Scientist: The target is a putative bacterial pterin-4-alpha-carbinolamine dehydratase, with this sequence: MNLAEKHCVPCRGGVPPLKGEALEQMKAQVPGWQVVDEHHLARTHTFPDFRTALDFVNRVGAIAEAEGHHPDVYLSWGKAEVRIWTHKINGLTESDFILAAKIDGLSR

The starting binder is a nanobody of 125 residues: EVQLVESGGGLVQAGGSLRLFCAASGFTVSDRAMAWLRQAPGKRREWVAYILTDGFTNYADSVRDRFTISRDNAKNTVSLQMNSLKPEDTAIYFCAAPGHPSGGDIVPYEYLAHWGQGTQVTVSS

A model of the two together, with the target as the first chain:
């Protein structure tokens, strides 16, 4: 089952963050996203104006609410950067990659 | 298979007009956002105009009030009417569209999956 078909689950805590080979296997499924410091996913999207950037951010928000897993979003004129990590463990879990894959689904 | 083919480029004197056309096949131009972008020599590709599925349009400030994007559903084309042309409008002009019709109006540059090969517009002083 690919990541976009899964659903995010709450982090129970005490689970080690994804690192090394496990992290690389997950990253291969969301190739447009950058893994930063083995801590968070990031992807920047660029737009012709503020209206189109804001519309994208609202759609990202709708996905996040449906999954119960939320990104940081930086919105500016013509740009939206989305950063995803699991705060309870201060690092990456499968749910972060699931959310990234669903956001990429907006291009589908 | 989706294809976009631009036409209508050429050499024109400053103050003149041109109309560009983008013929689409493999999808219906009314089903998703359509955009024109351009790339001048030595510069990054930039947005020129877009048209959304509901007909909303917007333009780069540098071309506002001089260029008009429109859609012809019967011919499955998008056009760009360019009036009062200036030497700084000299560029290769590209028609582009996102890869998926659902959502319709998601237009980040990174999601533009379909591009024409471009048409050259040269504006002489």
């Amino acid at each position: 089952m690919n990541l976009a078909e899964k659903h995010c689950v709450p982090c129970r805590g005490g689970v080690p963050p994804l690192k090394g080979e496990a992290l690389e296997q997950m990253k291969a499924q969301v190739p447009g996203w950058q893994v930063v410091d083995e801590h968070h996913l990031a992807r920047t999207h660029t737009f012709p104006d503020f209206r189109t950037a804001l519309d994208f951010v609202n759609r990202v928000g709708a996905i996040a609410e449906a999954e119960g897993h939320h990104p940081d979003v930086y919105l500016s004129w013509g740009k939206a950067e989305v950063r995803i990590w699991t705060h309870k463990i201060n690092g990456l879990t499968e749910s972060d990659f699931i959310l990234a894959a669903k956001i990429d689904g907006l291009s589908r | 298979e989706v294809q976009l083919v631009e036409s209508g480029g050429g050499l024109v004197q400053a103050g003149g007009s041109l109309r560009l056309f983008c013929a689409a096949s493999g999808f219906t131009v009314s089903d998703r956002a359509m955009a024109w972008l351009r790339q001048a020599p030595g510069k990054r590709r930039e947005w020129v105009a877009y048209i959304l599925t509901d007909g909303f349009t917007n333009y780069a400030d540098s071309v506002r009030d001089r260029f008009t994007i429109s859609r012809d559903n019967a011919k499955n084309t998008v056009s760009l009417q360019m009036n009062s042309l200036k030497p700084e409008d000299t560029a290769i002009y590209f028609c582009a569209a996102p890869g998926h019709p659902s959502g319709g109006d998601i237009v980040p540059y990174e999601y533009l999956a379909h591009w024409g090969q471009g048409t050259q517009v040269t504006v002489s002083s």

How does it sit on the target?

Colleague: All structures and binding effects here are computed, and none has been tested experimentally. Numbering is sequential along each chain, with no antibody scheme.

The binder's framework Trp47 rests on target Phe47 and Pro48. In CDR2, Tyr50 and Asn58 hydrogen-bond to target Asp49, while binder Phe56 lies against target Arg51. CDR3 supplies the rest: His100 and Ser102 bond to the backbone of target Arg108, Gly103 and Ile106 meet target Arg59, and Pro108 touches target Phe47. Binder Tyr109 and Glu110 bond to Thr46 on a target strand, and binder Tyr111 sits among target Arg43, His45, Phe56, Leu106 and Ser107.

Scientist: Taking the best design so far as the parent each time, would you expect the binder edit Val107Met to destabilise the complex?

Colleague: No, the complex is likely stabilised, and this candidate becomes the parent. In CDR3, valine only grazes target Thr46, Phe47 and Pro48, whereas methionine settles against Pro48. Its longer, flexible side chain probably reaches that nonpolar ring more easily.

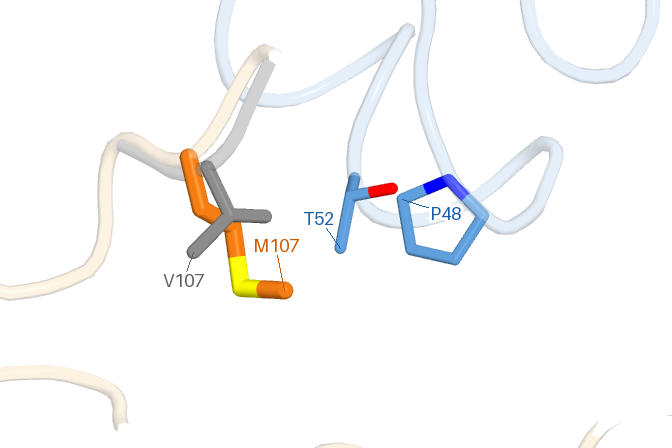
Val107Met beside target Pro48 and Thr52, with the old side chain gray, the new one orange and target residues blue. Dashes in these pictures mark polar contacts in a single prediction; the text follows the consensus of the predictions, so the two can differ.

Scientist: True or false: Leu52Phe would boost affinity.

Colleague: False; predicted affinity goes down. This CDR2 leucine scarcely reaches target Arg51, and phenylalanine lies against both Arg51 and Thr52. The added contact doesn't explain the loss, though an aromatic ring may suit this polar stretch of helix poorly.

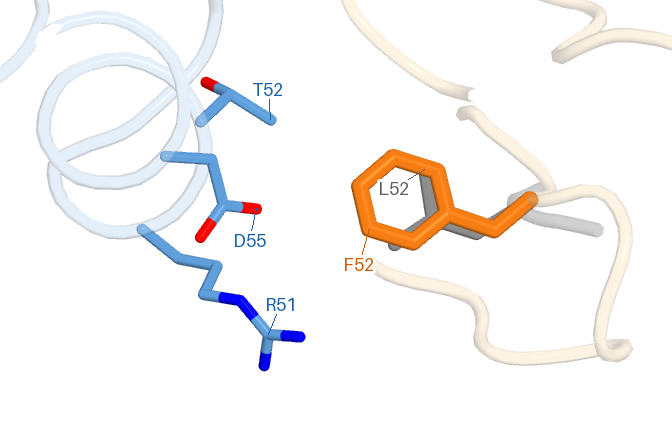
Leu52Phe with target Arg51, Thr52 and Asp55.

Scientist: How does Ile106Gly fare against the parent?

Colleague: It is predicted to fare far worse. The CDR3 isoleucine rests on target Arg59 and Leu106, and with glycine the binder cannot be placed reliably. Removing the side chain presumably sacrifices that packing and loosens the loop.

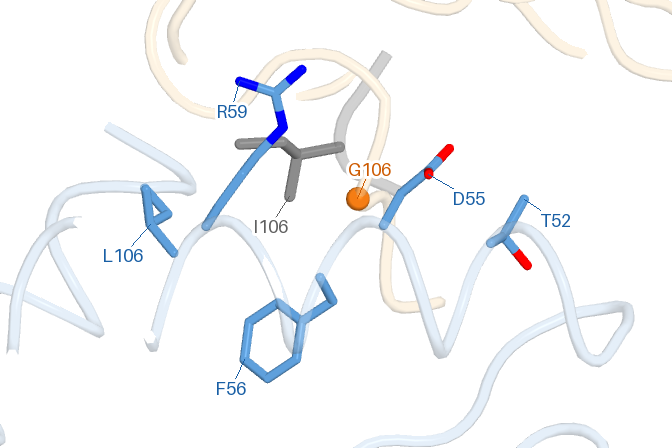
Ile106Gly with target Asp55, Phe56, Arg59 and Leu106.

Scientist: Would you expect His100Gly to destabilise the complex?

Colleague: No, it likely stabilises it, and the edit is carried forward. Histidine leans on target Arg108 and bonds to its backbone, while glycine only brushes target Ser107 and Arg108. Binder Tyr111 loses its hydrogen bond to target His45, but binder Ser102 gains a backbone-to-backbone bond with Arg108. Less bulk may let the loop fit the target's chain end better.

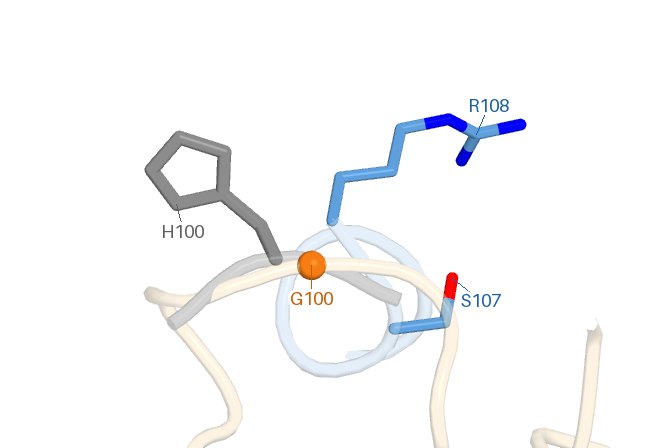
His100Gly with target Ser107 and Arg108.

Scientist: True or false: Ser102His with Pro108Leu would boost affinity.

Colleague: False; predicted affinity falls sharply, with no dependable binding arrangement. In the parent, Ser102 bonds to the backbone of target Arg108, and Pro108 lies against target His45 and Phe47. Histidine might crowd the first site, or leucine might relax a shape that proline holds, but their effects cannot be separated.

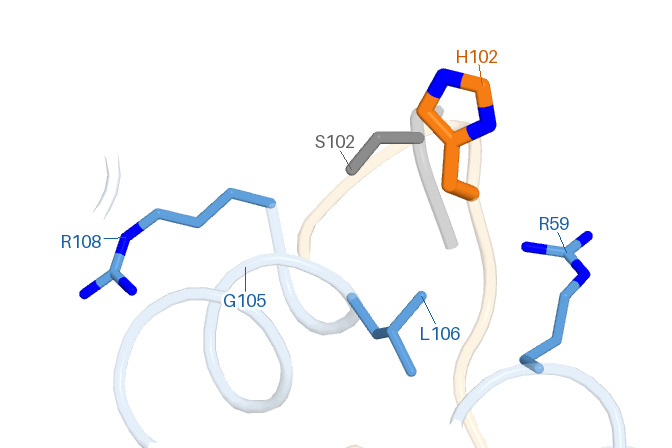
Ser102His, laid onto the parent's pose, with target Arg59, Gly105, Leu106 and Arg108.

Scientist: How does the candidate with Gly103Pro and Met107Val compare with the parent?

Colleague: It fares far worse in the predictions. Binder Gly103 has a backbone bond to target Leu106, whereas the proline backbone bonds to target Arg59. Binder residue 107 makes only light contact either way in these models. Binder Tyr111 gains hydrogen bonds to target His45 and Asp104, apparently without compensating. This pair alone doesn't show which edit costs more.

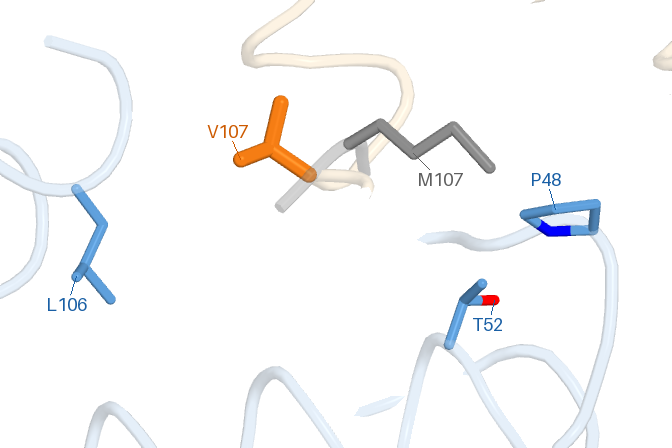
Met107Val with target Pro48, Thr52 and Leu106.

Scientist: Would Asp105Phe destabilise the complex?

Colleague: Yes, it likely would. The CDR3 aspartate has no lasting target contact, and phenylalanine reaches Asp55 and Arg59 on the target helix. Its neighbours gain some contacts too, but binder Ile106 leaves Arg59, and binder Ser102 loses its backbone-to-backbone bond with target Arg108. The ring may win its place by displacing more useful interactions.

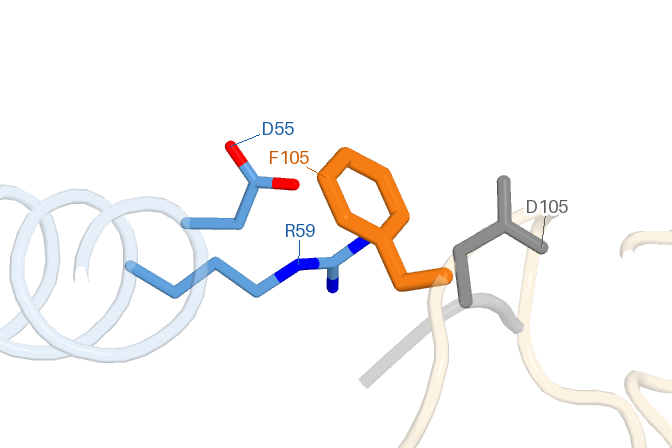
Asp105Phe with target Asp55 and Arg59.

Scientist: True or false: the binder edits Phe56Thr and Tyr111His together would raise affinity.

Colleague: False; affinity is expected to drop. Threonine keeps little of the phenylalanine's contact with target Arg51. Tyrosine fits against target His45, Phe56, Leu106 and Ser107 and bonds to the backbone of target Ile103, while histidine shifts to target Asp104 and Ser107, bonding to the latter. Both edits give up packing by a large ring, so either could be responsible.

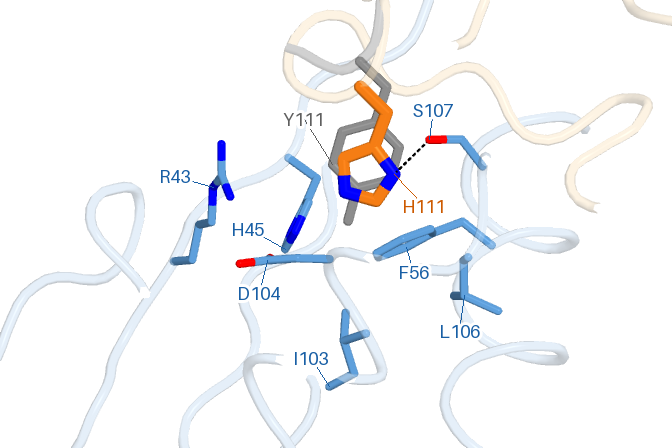
Tyr111His with target His45, Phe56, Ile103, Asp104, Leu106 and Ser107.

Scientist: How does Tyr109Val with Glu110Tyr fare?

Colleague: Far worse than the parent, by prediction. Valine keeps the backbone bond to target Thr46 and adds packing from Thr46 to Pro48. The new tyrosine touches Thr46 but lacks glutamate's hydrogen bonds to it. Binder Ser102 also loses its bonds to target Arg108, and binder Trp47 leaves target Phe47. These losses seem to outweigh the gains, including a salt bridge from binder Asp54 to target Arg51, though neither edit is isolated.

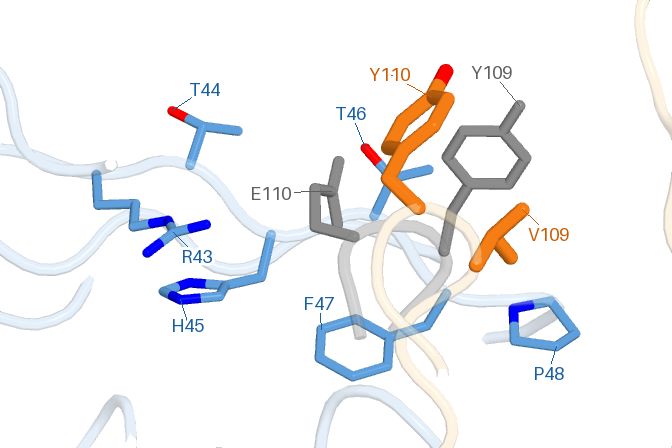
Tyr109Val and Glu110Tyr with target Arg43, His45, Thr46, Phe47 and Pro48.

Scientist: Would you expect Gly103Pro alone to destabilise the complex?

Colleague: Yes, the complex is likely destabilised. Glycine's backbone bond to target Leu106 disappears, and proline merely skims target Arg59. Proline has no amide hydrogen and restricts the backbone, either of which could matter. The loss is smaller than with Met107Val included, which supports keeping methionine.

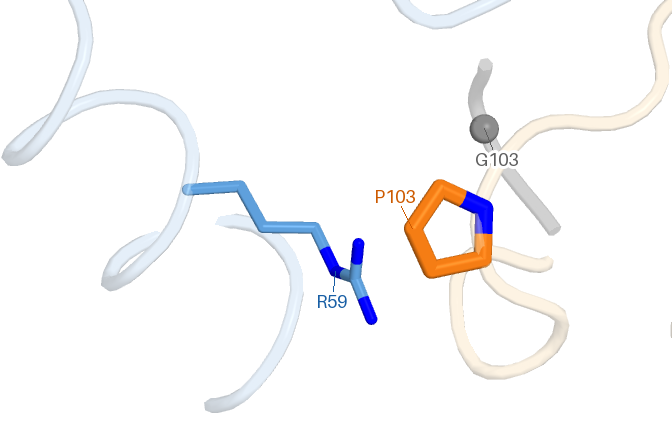
Gly103Pro near target Arg59, with the old binder laid onto the new pose.

Scientist: True or false: Leu52Glu would boost affinity.

Colleague: False; computed affinity goes down. Glutamate turns leucine's faint contact with target Arg51 into a salt bridge, and binder Tyr50 and Ser102 gain hydrogen bonds, while binder Ile106 trades target Arg59 for Thr52. The contacts don't clearly explain the result, although a salt bridge may not repay the cost of stripping water from its charges.

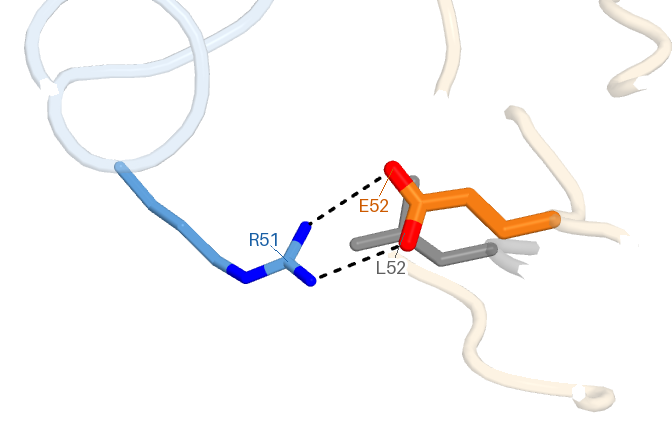
Leu52Glu with target Arg51.

Scientist: How does Tyr109Pro fare against the parent?

Colleague: It is predicted to fare far worse, and its placement is uncertain. The tyrosine's backbone pairs with that of target Thr46. Proline cannot donate a backbone hydrogen bond and fits strands poorly, so it probably disrupts this pairing.

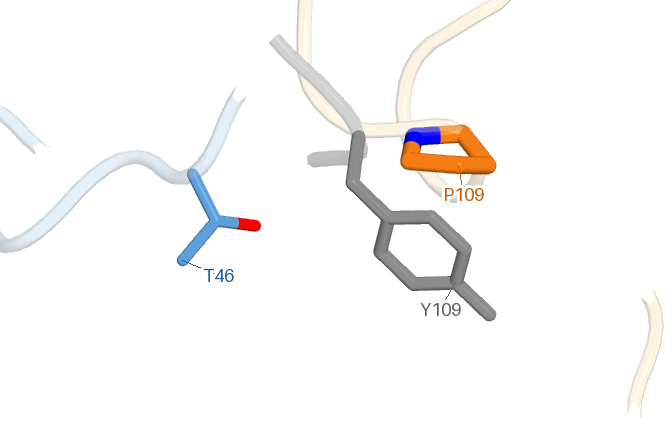
Tyr109Pro with target Thr46.

Scientist: Would you expect Ile106Ser with Glu110Asp to destabilise the complex?

Colleague: No, it is likely stabilised, and this candidate becomes the parent. Serine gives up isoleucine's contacts with target Arg59 and Leu106 but stays against target Asp55 and Phe56, adding a bond from its backbone to Asp55. Aspartate exchanges glutamate's bonds to target Thr46 for a salt bridge with target Arg43 and a hydrogen bond to target His45. Binder Ser102 also settles onto target Leu106. The smaller side chains may allow a closer fit, but neither edit can take sole credit.

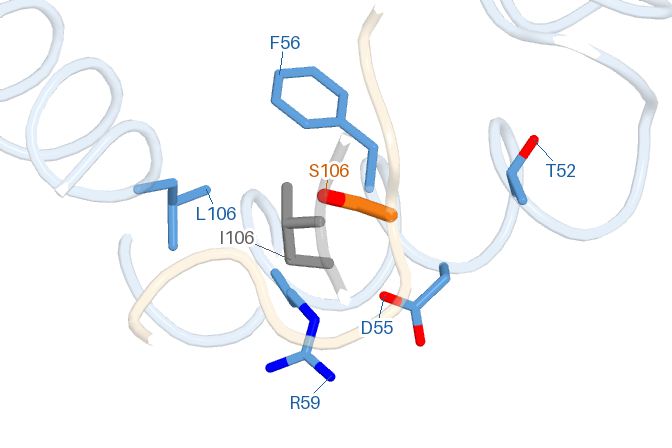
Ile106Ser with target Asp55, Phe56, Arg59 and Leu106.

Scientist: True or false: Gly100Tyr would raise affinity.

Colleague: False; predicted affinity drops steeply. Glycine hardly touches target Arg108, whereas tyrosine forms a backbone-to-backbone bond with it, and binder Ser102 loses its own. Histidine here also went without that Ser102 bond, suggesting that bulk at binder position 100 interferes with it.

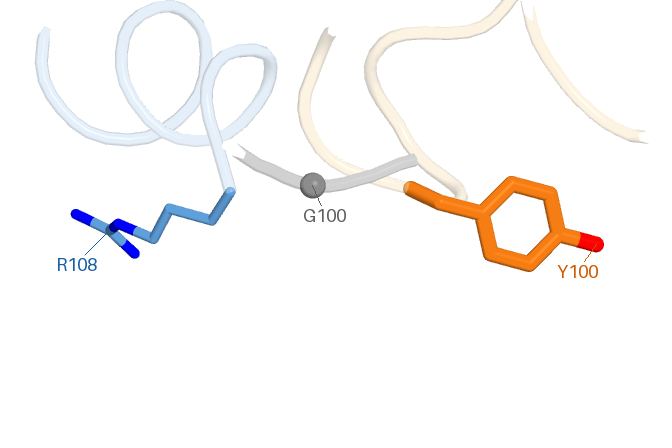
Gly100Tyr with target Arg108.

Scientist: How does Tyr111Leu compare with the parent?

Colleague: It fares far worse in the predictions, with no trustworthy bound structure. Tyrosine spans target His45 on the strand and Phe56, Leu106 and Ser107 on the helices. Leucine is hydrophobic too, but probably lacks the reach and flat face to bridge them.

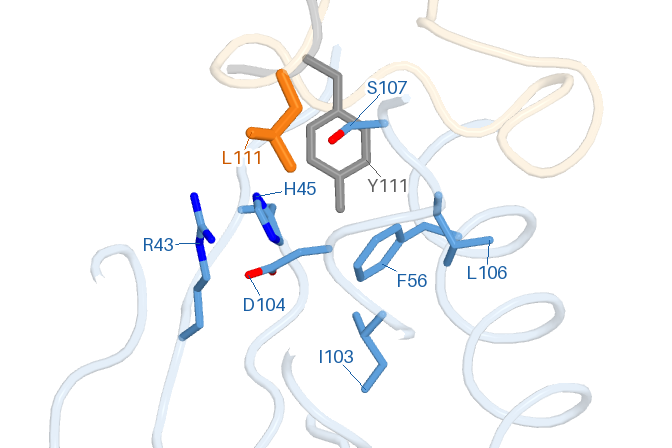
Tyr111Leu with target His45, Phe56, Leu106 and Ser107.

Scientist: Would Ser106Trp destabilise the complex?

Colleague: Yes, that is the prediction. Tryptophan lacks serine's backbone bond to target Asp55 but extends to target Arg59 and Leu106, bonding to the latter's backbone. Binder Gly103 loses its bonds to both, and binder Ser102 comes off Leu106. The large ring seems to compete with its own loop for the same surface.

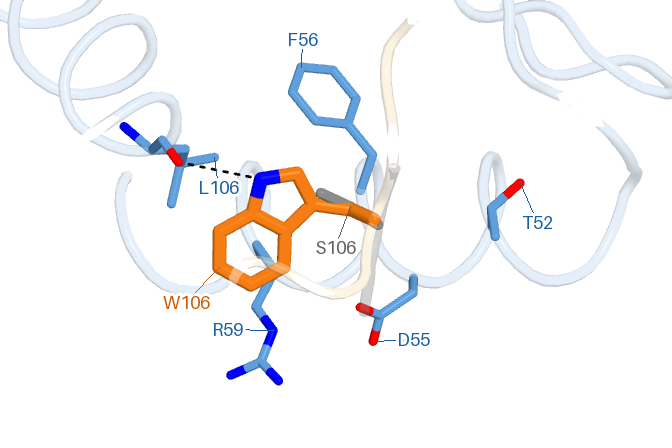
Ser106Trp with target Asp55, Phe56, Arg59 and Leu106.

Scientist: True or false: Ser106Tyr with Tyr109Thr would boost affinity.

Colleague: False; expected affinity is much lower. In the parent, these positions make backbone bonds to target Asp55 and Thr46, respectively. The candidate has no reliable placement, so its contacts cannot explain the loss. Tyrosine might crowd the loop as tryptophan seems to, but threonine could contribute as well.

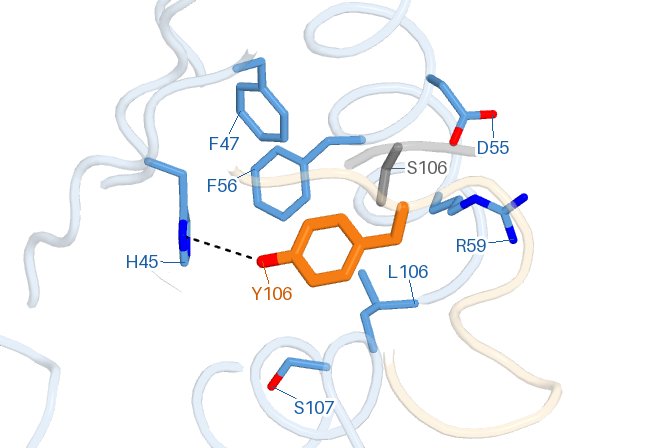
Ser106Tyr with target Phe47, Asp55, Phe56, Arg59 and Leu106.

Scientist: Which design comes out best overall?

Colleague: The one carrying His100Gly, Ile106Ser, Val107Met and Glu110Asp, all in CDR3. It is predicted to bind far better than the start, with a confidently modelled interface.

Its sequence is: EVQLVESGGGLVQAGGSLRLFCAASGFTVSDRAMAWLRQAPGKRREWVAYILTDGFTNYADSVRDRFTISRDNAKNTVSLQMNSLKPEDTAIYFCAAPGGPSGGDSMPYDYLAHWGQGTQVTVSS

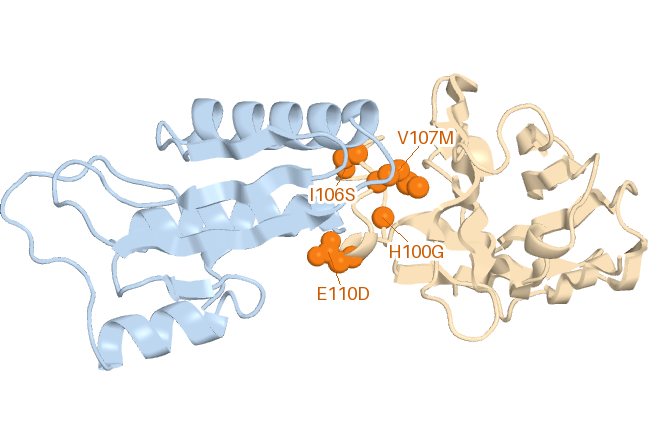
The final complex, with the target pale blue, the binder pale orange and side chains that differ from the start as orange spheres.

Scientist: What does this target want from a binder?

Colleague: The predictions favor a CDR3 whose backbone can bond closely to the target. That means small residues at binder positions 100, 102 and 103: Gly100 appears to leave room, Ser102 bonds to target Arg108, and Gly103 bonds to target Arg59 and Leu106. Binder Ser106 and Asp110 are favored as a pair, the first against target Asp55 and Phe56, the second offering a negative charge to target Arg43.

For packing, they favor methionine at binder position 107 and tyrosine's broad ring at 111, between the target's strand and helices. Binder Pro108 stays against target His45, Phe47 and Phe56, and position 109 needs a backbone able to pair with target Thr46. Binder Trp47, Tyr50, Phe56 and Asn58 cover the target from Pro48 to Thr52, though their individual importance is untested.

The predictions disfavor proline at binder positions 103 and 109, bulk at 100, phenylalanine at 105, glycine or tryptophan at 106, leucine at 111, and phenylalanine or glutamate at 52. Above all, they caution against adding a side-chain contact that costs the neighbouring loop its backbone hydrogen bonds.